Biochemist: The target is a bacterial Trm112 family protein: MRCPVAVRYTDREDPGRLRLVKDSWLVCDDSQYKYPIRDGIPVMLPEEGEKWKDVAEDDLPVPPPPESSS

The starting antibody Fv, numbered sequentially along its heavy (H:) and light (L:) chains, is: VH: EVKLEESGAELVRPGASVTLSCAASGYAYRGGPMHWVKQPPVGGLEWIGTLAANRGEIAYNQNFKGRATLTADKSSSTAYMELRSLTSEDSAVYYCTRPGLGRDSSGSVYAKFYWGQGTSVTVSS VL: DIQMTQSPSSLSASLGGKVTITCQSSQDISIFLGWYQHKPGKGPRLLIHYIDKLLPDIPSRFSGSGSGRDYSFSISNLEPEDTATYYCLQDYSYPWTFGAGTKLELK

Co-folded model of the target and the binder:
């Protein structure tokens, strides 16, 4: 599973690796994007990654908040 | 300082081929795939294709498939585009562009796009 | 291919005024909509990334917004340097596609 945005901005081999944080978030160090895991399902949407991009790892809420739209 | 420096203007005959170059300087390992864009004298911008040379990924606009070839020399940080079987419709300015990641003063990551100055190709009979 | 329908094709406006340019995508493009300024003899310059994110060093008089498949780009307090052609670009999927462009001239 890879960050869907990282391939746009880095040409390196095997971009977009994700780290599990707080048992609830997948964090991409290439893009700074964070993706919530909701009900055991990673939400790998660019909109979510951009939304949480500037929230520090230690400040990520647990549980992740629900999506605001459908 | 990151720069994309493109090769000089080309005057070529119909049916010939041309190879354009785009040399990156100051570019960190974190640069993205190189893209190429056509600006005809009339009309808007058209994407030609992309090469992610370090991972071997390539894609072409169908309008250029079979006539364009993207390559790179990693040791010199130079990307190349060959256009074959030129016609007057290929007369245009050609840009290279490479997305990358920058950081602002707060440490936030943002997309930063580098563009070459453009290479003019004139195909005249 | 995703088509980007940009309007208007040209604008004439007064210094200090405001203009708005629109693009409509033929398909969903998520957040992957950018706005570029293009002046003769120079490479295109990205002004707005991800619909409404102003790049560093771009003046705040530039703005973007979007709803559904409809996207808007505005320049307020127009300055002479804003004379240029403006393009939207979707980079959601290959091939990348640009709007047809809007040529802005100041009186």
């Amino acid at each position: 599973m890879r960050c869907p945005v990282a391939v746009r901005y880095t040409d390196r081999e095997d971009p977009g690796r994700l780290r599990l944080v707080k048992d609830s978030w997948l964090v991409c160090d290439d893009s700074q994007y964070k993706y919530p895991i909701r009900d055991g399902i990673p939400v790998m949407l660019p909109e979510e990654g951009e939304k949480w991009k500037d929230v520090a790892e230690d400040d990520l809420p647990v549980p992740p908040p629900p999506e605001s739209s459908s | 300082e990151v720069k994309l420096e493109e090769s000089g203007a080309e005057l070529v005959r119909p049916g010939a081929s041309v190879t354009l170059s785009c040399a990156a300087s100051g570019y960190a390992y974190r640069g993205g795939p190189m893209h190429w864009v056509k600006q005809p004298p009339v009309g808007g911008l058209e994407w030609i294709g992309t090469l992610a040379a370090n991972r071997g990924e390539i894609a072409y606009n169908q309008n250029f498939k079979g006539r364009a070839t993207l390559t790179a020399d990693k040791s010199s940080s130079t990307a190349y585009m060959e256009l074959r079987s030129l016609t007057s419709e290929d007369s245009a300015v050609y840009y290279c562009t490479r997305p990358g990641l920058g950081r602002d003063s707060s440490g936030s990551v943002y997309a930063k796009f580098y563009w070459g100055q453009g290479t003019s190709v004139t195909v005249s009979s | 291919d995703i088509q980007m329908t940009q309007s208007p094709s040209s604008l004439s406006a007064s210094l200090g005024g405001k203009v708005t340019i629109t693009c409509q995508s033929s398909q969903d493009i998520s957040i992957f909509l950018g706005w570029y300024q293009h002046k003769p003899g120079k490479g295109p310059r990205l002004l707005i990334h991800y619909i409404d994110k102003l790049l560093p060093d771009i003046p705040s008089r530039f703005s973007g917004s979007g709803s559904g498949r409809d996207y808007s780009f505005s320049i307020s307090n127009l300055e002479p340097e804003d004379t240029a052609t403006y393009y939207c670009l979707q980079d959601y999927s290959y091939p990348w596609t640009f709007g047809a462009g809007t040529k802005l001239e100041l009186k």

Structural biologist: All the structures and binding outcomes here are computed, not measured.

Biochemist: The first mutant is H:P99S in CDR-H3, where the proline rests against target Tyr9. True or false: the binder no longer binds as well as the starting design.

Structural biologist: False; it is predicted to bind better and becomes the running best. Serine keeps the Tyr9 contact, while CDR-H1 trades a backbone hydrogen bond with Tyr9 for contacts with target Thr10 and Asp29. Removing proline's rigid ring may let the loops settle differently.

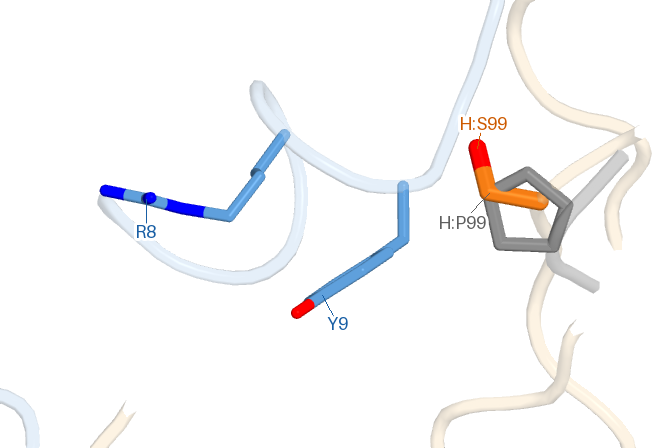
H:P99S near target Arg8 and Tyr9, with the old side chain gray, the new one orange and target residues blue. Only one of the repeated predictions is pictured each time, with dashes for its possible hydrogen bonds; a bond that most other predictions lack is treated as absent in the text.

Biochemist: Next come L:I31F and L:Y92E. In CDR-L1, L:Ile31 lies against target Pro46 and Glu47; in CDR-L3, the L:Tyr92 backbone hydrogen-bonds to target Arg8. Would binding be better or worse?

Structural biologist: Better, by prediction, so both join the running best. L:Glu92 keeps the backbone bond, and L:Phe31 additionally reaches target Val5 and Tyr33. The broader ring plausibly covers more nonpolar surface, though either mutation could be responsible.

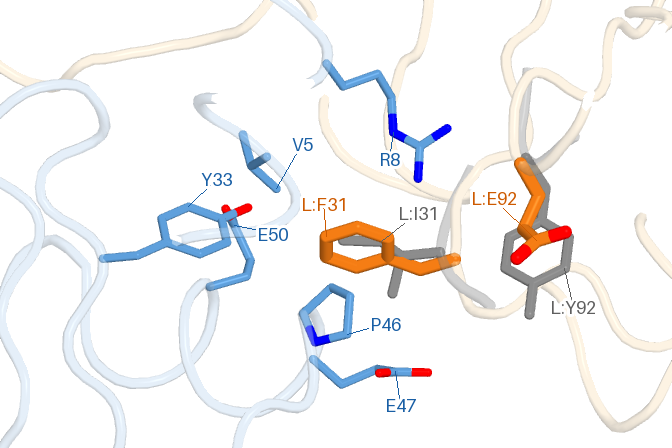
L:I31F and L:Y92E with target Val5, Arg8, Tyr33, Pro46 and Glu47.

Biochemist: H:Arg103 in CDR-H3 only grazes target Gln32. If the H:R103H mutant were made, would it lose grip?

Structural biologist: No, its predicted grip stays about the same, and the running best stands. Histidine is just as marginal a contact, so this side chain probably contributes little.

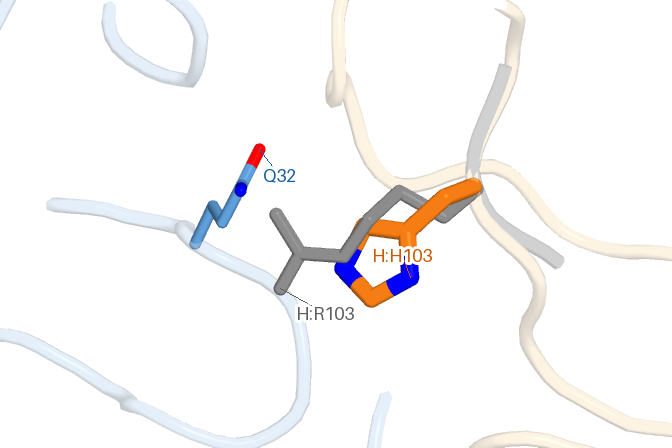
H:R103H beside target Gln32.

Biochemist: H:Gly31 in CDR-H1 bonds backbone to backbone with target Asp11. L:Asp91 in CDR-L3 hydrogen-bonds to target Tyr9 and, through its backbone, Arg8. True or false: with H:G31K and L:D91Y, binding falls below the running best.

Structural biologist: True, it is predicted to bind less well, so we drop both. Those bonds survive, and L:Tyr91 even adds packing on Arg8 and Tyr9, so the contacts offer no clear explanation. Losing a negative charge near Arg8 might matter, as might the lysine's bulk.

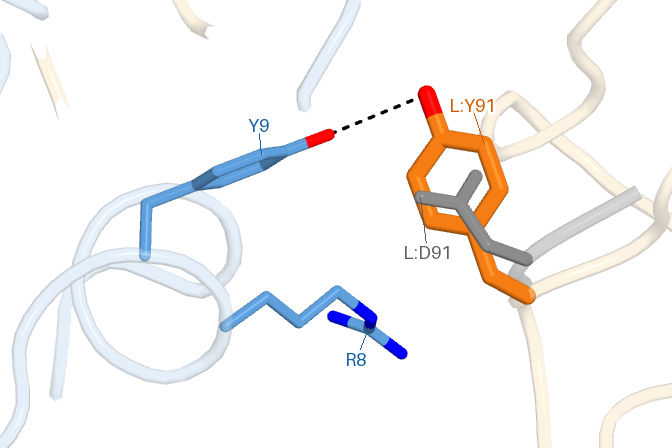
L:D91Y with target Arg8 and Tyr9.

Biochemist: In CDR-H3, H:Leu101 touches target Tyr9, Thr10 and Ser31. H:Val109 sits against target Ser31 and Gln32, its backbone bonding to Gln32 and Lys53. Better or worse after H:L101M and H:V109Y?

Structural biologist: Worse, the model suggests, and neither is kept. Methionine reaches target Val5 and tyrosine bonds to the target Asp30 backbone, but the Gln32 bond goes and CDR-H1 loses contact with Thr10 and Asp29. The larger side chains may displace their neighbours.

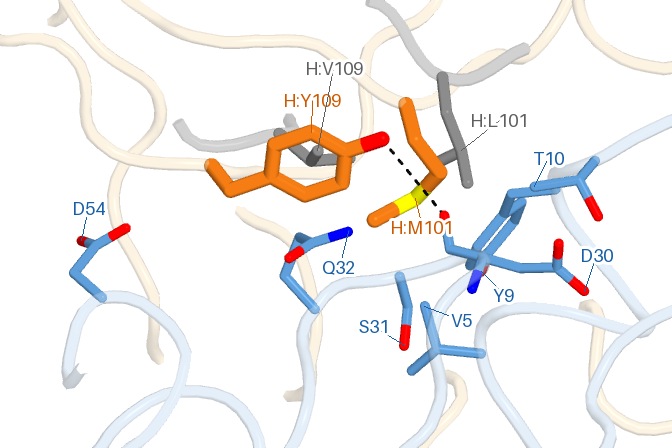
H:V109Y and H:L101M with target Val5, Tyr9, Asp30, Ser31 and Gln32.

Biochemist: Would H:A53T with L:D91M loosen the grip? H:Ala53 in CDR-H2 offers a backbone hydrogen bond to target Asp11, and L:Asp91 bonds to Arg8 and Tyr9.

Structural biologist: Yes, the modelled grip loosens, so the running best is unchanged. The backbone bonds persist, but methionine gives up the bond to Tyr9. Both mutants lacking L:Asp91 fare worse, hinting that its small acidic side chain suits this spot, although each carries another mutation.

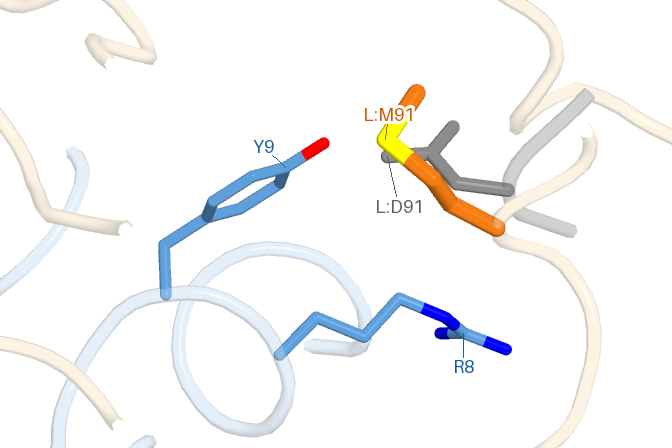
L:D91M with target Arg8 and Tyr9.

Biochemist: H:Asn54 in CDR-H2 packs and hydrogen-bonds with target Asp11, while H:Ser108 in CDR-H3 hydrogen-bonds to target Lys53 and Asp54. True or false: H:N54K with H:S108N weakens binding.

Structural biologist: True in the prediction, and both are set aside. Lysine forms no salt bridge with Asp11 and loses the bond to that residue's backbone. H:Asn108 merely leans on Asp54. Well-placed short polar groups seem more useful here than an opposite charge.

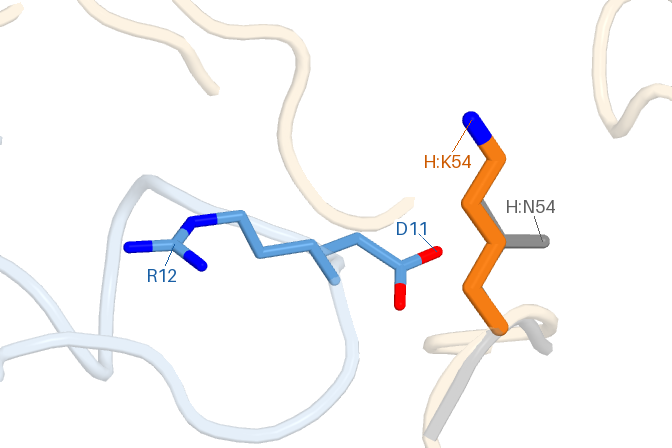
H:N54K with target Asp11 and Arg12.

Biochemist: L:Phe32 in CDR-L1 lies against target Val5, Arg8 and Pro46. Would the binder do better or worse after L:F32Y?

Structural biologist: Neither, it is expected to be similar, so phenylalanine stays. Tyrosine keeps only the Arg8 contact. An aromatic face against that arginine may be what counts most.

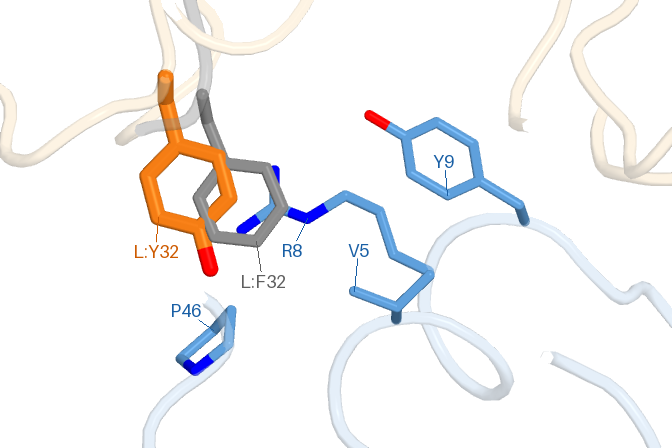
L:F32Y with target Val5, Arg8, Tyr9 and Pro46.

Biochemist: Now L:F32M replaces that same ring, together with H:R30N in CDR-H1. H:Arg30 touches target Thr10 and forms a salt bridge with Asp30, though it sits near the like-charged Arg12. Would this mutant lose grip?

Structural biologist: Yes, its computed grip weakens, and we keep neither. H:Asn30 has no lasting contact, and methionine touches only Arg8. Tyrosine tolerates that same narrowing, so I suspect the lost salt bridge or the missing ring.

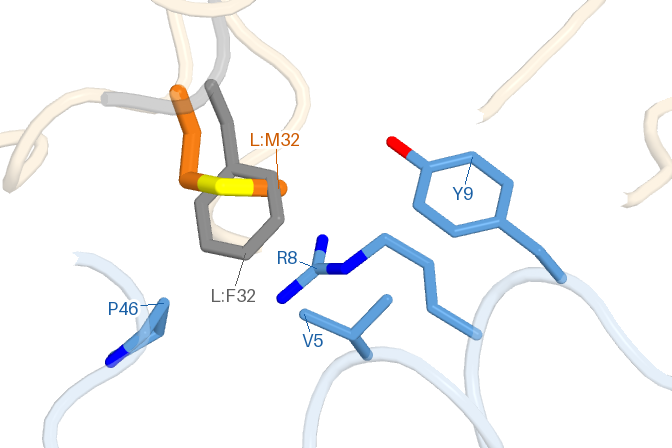
L:F32M with target Val5, Arg8, Tyr9 and Pro46.

Biochemist: H:R30K changes that salt-bridging arginine, and H:G100V changes a CDR-H3 glycine that just brushes target Tyr9. True or false: the binder no longer matches the running best.

Structural biologist: False; it is predicted to bind just as well, though neither mutation is adopted. Lysine preserves the Asp30 salt bridge and Thr10 contact, and valine still only brushes Tyr9. That fits H:30 needing a positive charge more than arginine specifically.

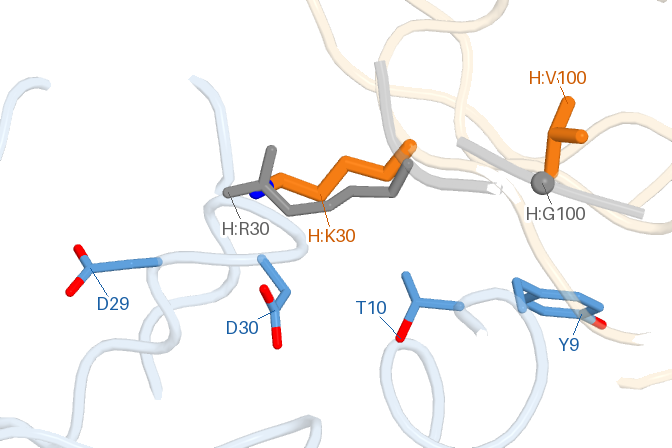
H:R30K and H:G100V with target Tyr9, Thr10, Asp29 and Asp30.

Biochemist: What about H:G31A with H:G102S? H:Gly31 has its backbone bond to target Asp11, and H:Gly102 in CDR-H3 has no consistent target contact. Better or worse?

Structural biologist: Better, as modelled, making this the running best. Alanine keeps the backbone bond, serine stays clear of the target, and neighbouring H:Leu101 now touches target Asp30. Replacing flexible glycines may steady the loops, but I cannot separate the two mutations.

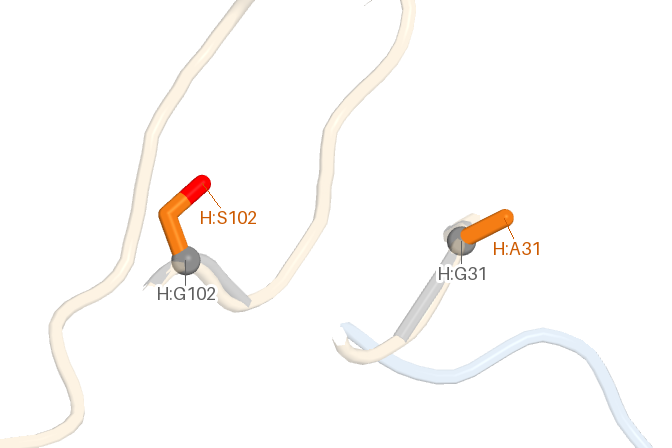
H:G31A and H:G102S, with no target residue near enough to draw.

Biochemist: Neither L:Ile29 in CDR-L1 nor L:Leu55 in CDR-L2 makes steady contact with the target. With L:I29N and L:L55R, would the binder lose grip?

Structural biologist: No, its predicted grip tightens, and both enter the running best. The new residues also stay off the target. However, L:Asp91 gains a salt bridge with target Arg8, and framework L:His49 packs against Tyr9 as L:Tyr50 leaves it. The effect looks indirect, perhaps a repositioning of the light-chain loops.

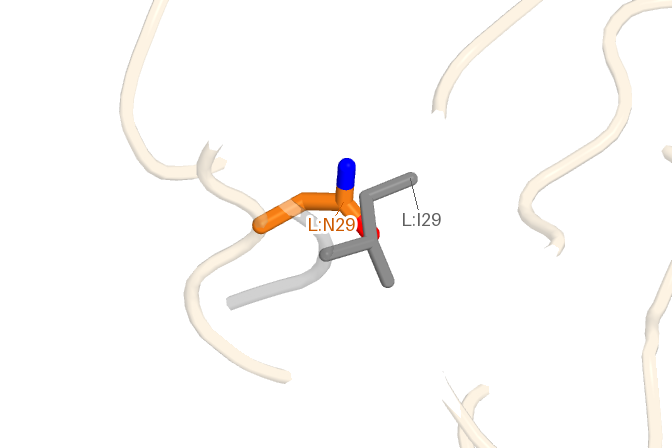
L:I29N, with no target residue near enough to draw.

Biochemist: H:Tyr29 in CDR-H1 hydrogen-bonds to the backbone of target Asp29 and Asp30, and L:Phe31 covers target Pro46, Glu47 and Glu50. True or false: H:Y29F with L:F31Y binds less well than the running best.

Structural biologist: True, according to the prediction, so both are discarded. Without the hydroxyl, H:Phe29 loses those bonds. L:Tyr31 gains a bond to target Tyr33 but leaves Glu50, and the Arg8 salt bridge disappears. The new bond apparently cannot offset the losses.

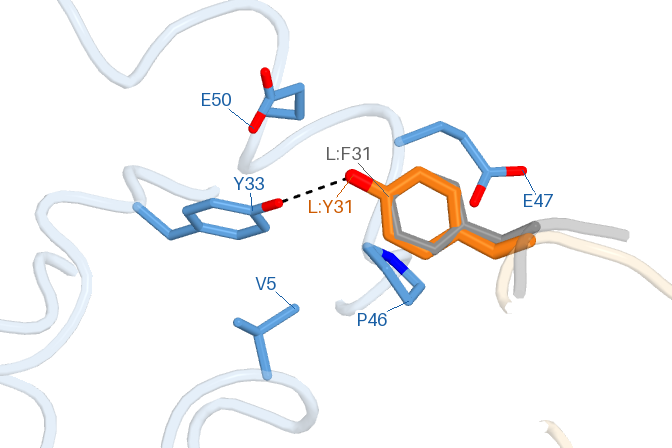
L:F31Y with target Tyr33, Pro46, Glu47 and Glu50.

Biochemist: H:Ala31 meets target Asp11 backbone to backbone. Would binding be better or worse after H:A31S?

Structural biologist: Neither, it should be similar in the model, and alanine remains. Serine keeps the bond and adds nothing, as expected for a small residue working through its main chain.

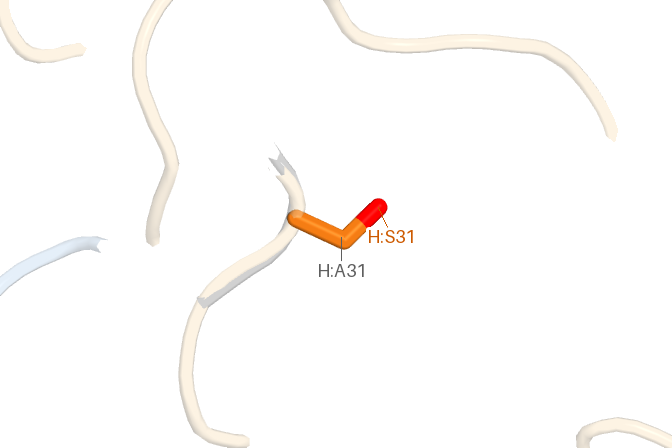
H:A31S, with no target residue near enough to draw.

Biochemist: H:G100E alters the glycine skirting target Tyr9, and H:S108N the serine bonded to target Lys53 and Asp54. Would that pair lose grip?

Structural biologist: Yes, the grip is predicted to loosen, so the running best holds. Glutamate hardly engages Tyr9. Asparagine finds target Gln32 but gives up the serine's bonds, and H:Tyr29 loses its bonds too. Both H:S108N mutants fare worse, which points toward serine without isolating it.

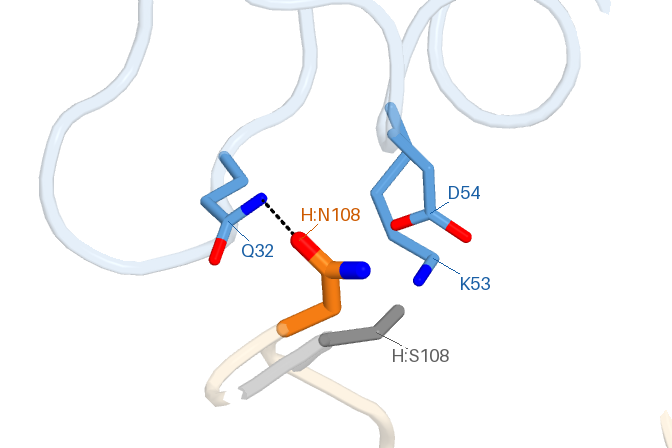
H:S108N with target Gln32, Lys53 and Asp54.

Biochemist: L:F31P alone replaces the ring spanning target Pro46, Glu47 and Glu50. True or false: binding drops below the running best.

Structural biologist: True, predicted binding is weaker, and phenylalanine is retained. Proline reaches only Pro46, and the Arg8 salt bridge is lost. It probably covers too little of this helical surface and may also distort the loop.

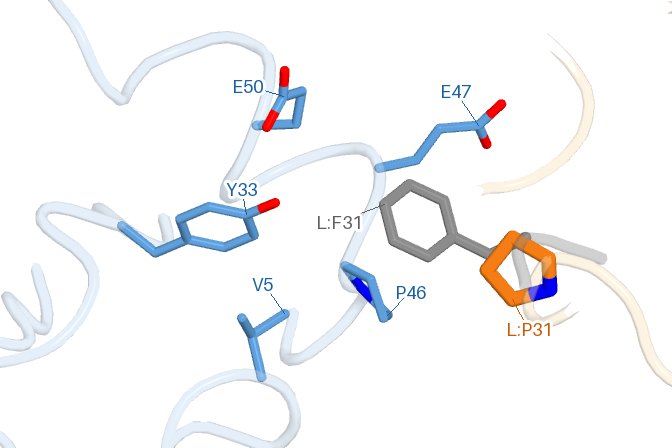
L:F31P with target Pro46, Glu47 and Glu50.

Biochemist: H:Ala52 in CDR-H2 nestles against target Asp11. Better or worse after H:A52S?

Structural biologist: Neither, the prediction is about level, so we keep alanine. Serine makes only glancing contact and no hydrogen bond, suggesting that this packing matters little.

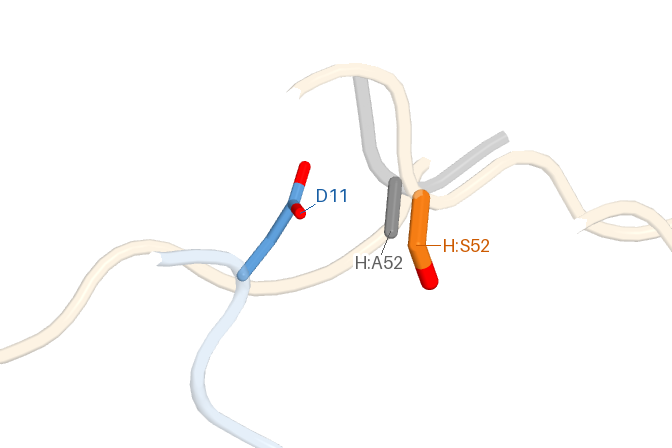
H:A52S beside target Asp11.

Biochemist: Which design is best overall?

Structural biologist: The one carrying H:G31A, H:P99S, H:G102S, L:I29N, L:I31F, L:L55R and L:Y92E. It is predicted to bind far better than the start, with a confidently modelled interface.

Its sequence is: VH: EVKLEESGAELVRPGASVTLSCAASGYAYRAGPMHWVKQPPVGGLEWIGTLAANRGEIAYNQNFKGRATLTADKSSSTAYMELRSLTSEDSAVYYCTRSGLSRDSSGSVYAKFYWGQGTSVTVSS VL: DIQMTQSPSSLSASLGGKVTITCQSSQDNSFFLGWYQHKPGKGPRLLIHYIDKLRPDIPSRFSGSGSGRDYSFSISNLEPEDTATYYCLQDESYPWTFGAGTKLELK

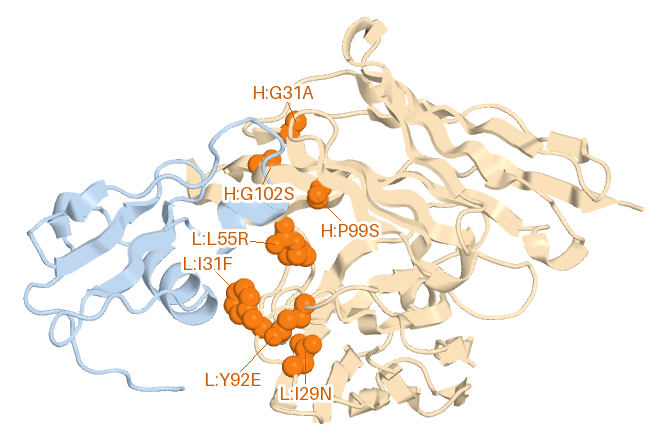
The whole final complex, with the target pale blue, the binder pale orange and side chains that differ from the start as orange spheres.

Biochemist: So what does this target want from a binder?

Structural biologist: The predictions favor a close fit around target Arg8 to Asp11. Arg8 takes an aromatic ring at L:32 and aspartate at L:91. Tyr9 is surrounded by H:Pro33, H:Ser99, H:Leu101, H:Ala111, H:Phe113 and L:His49, with serine preferred over proline at H:99. Asp11 is held largely by backbone bonds, from a small residue at H:31 and from H:Ala53, H:Asn54 and H:Arg55.

Around that core, they favor a tyrosine hydroxyl at H:29 and a positive charge at H:30 for target Asp29 and Asp30, serine at H:108 for Lys53 and Asp54, valine at H:109 against Gln32, and phenylalanine at L:31 across Pro46, Glu47 and Glu50. Residues off the interface can help too.

They disfavor proline at L:31 and, less certainly because those mutations come in pairs, replacing L:Asp91, removing the H:30 charge, enlarging H:101 and H:109, or giving up the hydrogen bonds of H:Tyr29, H:Asn54 and H:Ser108 for new contacts.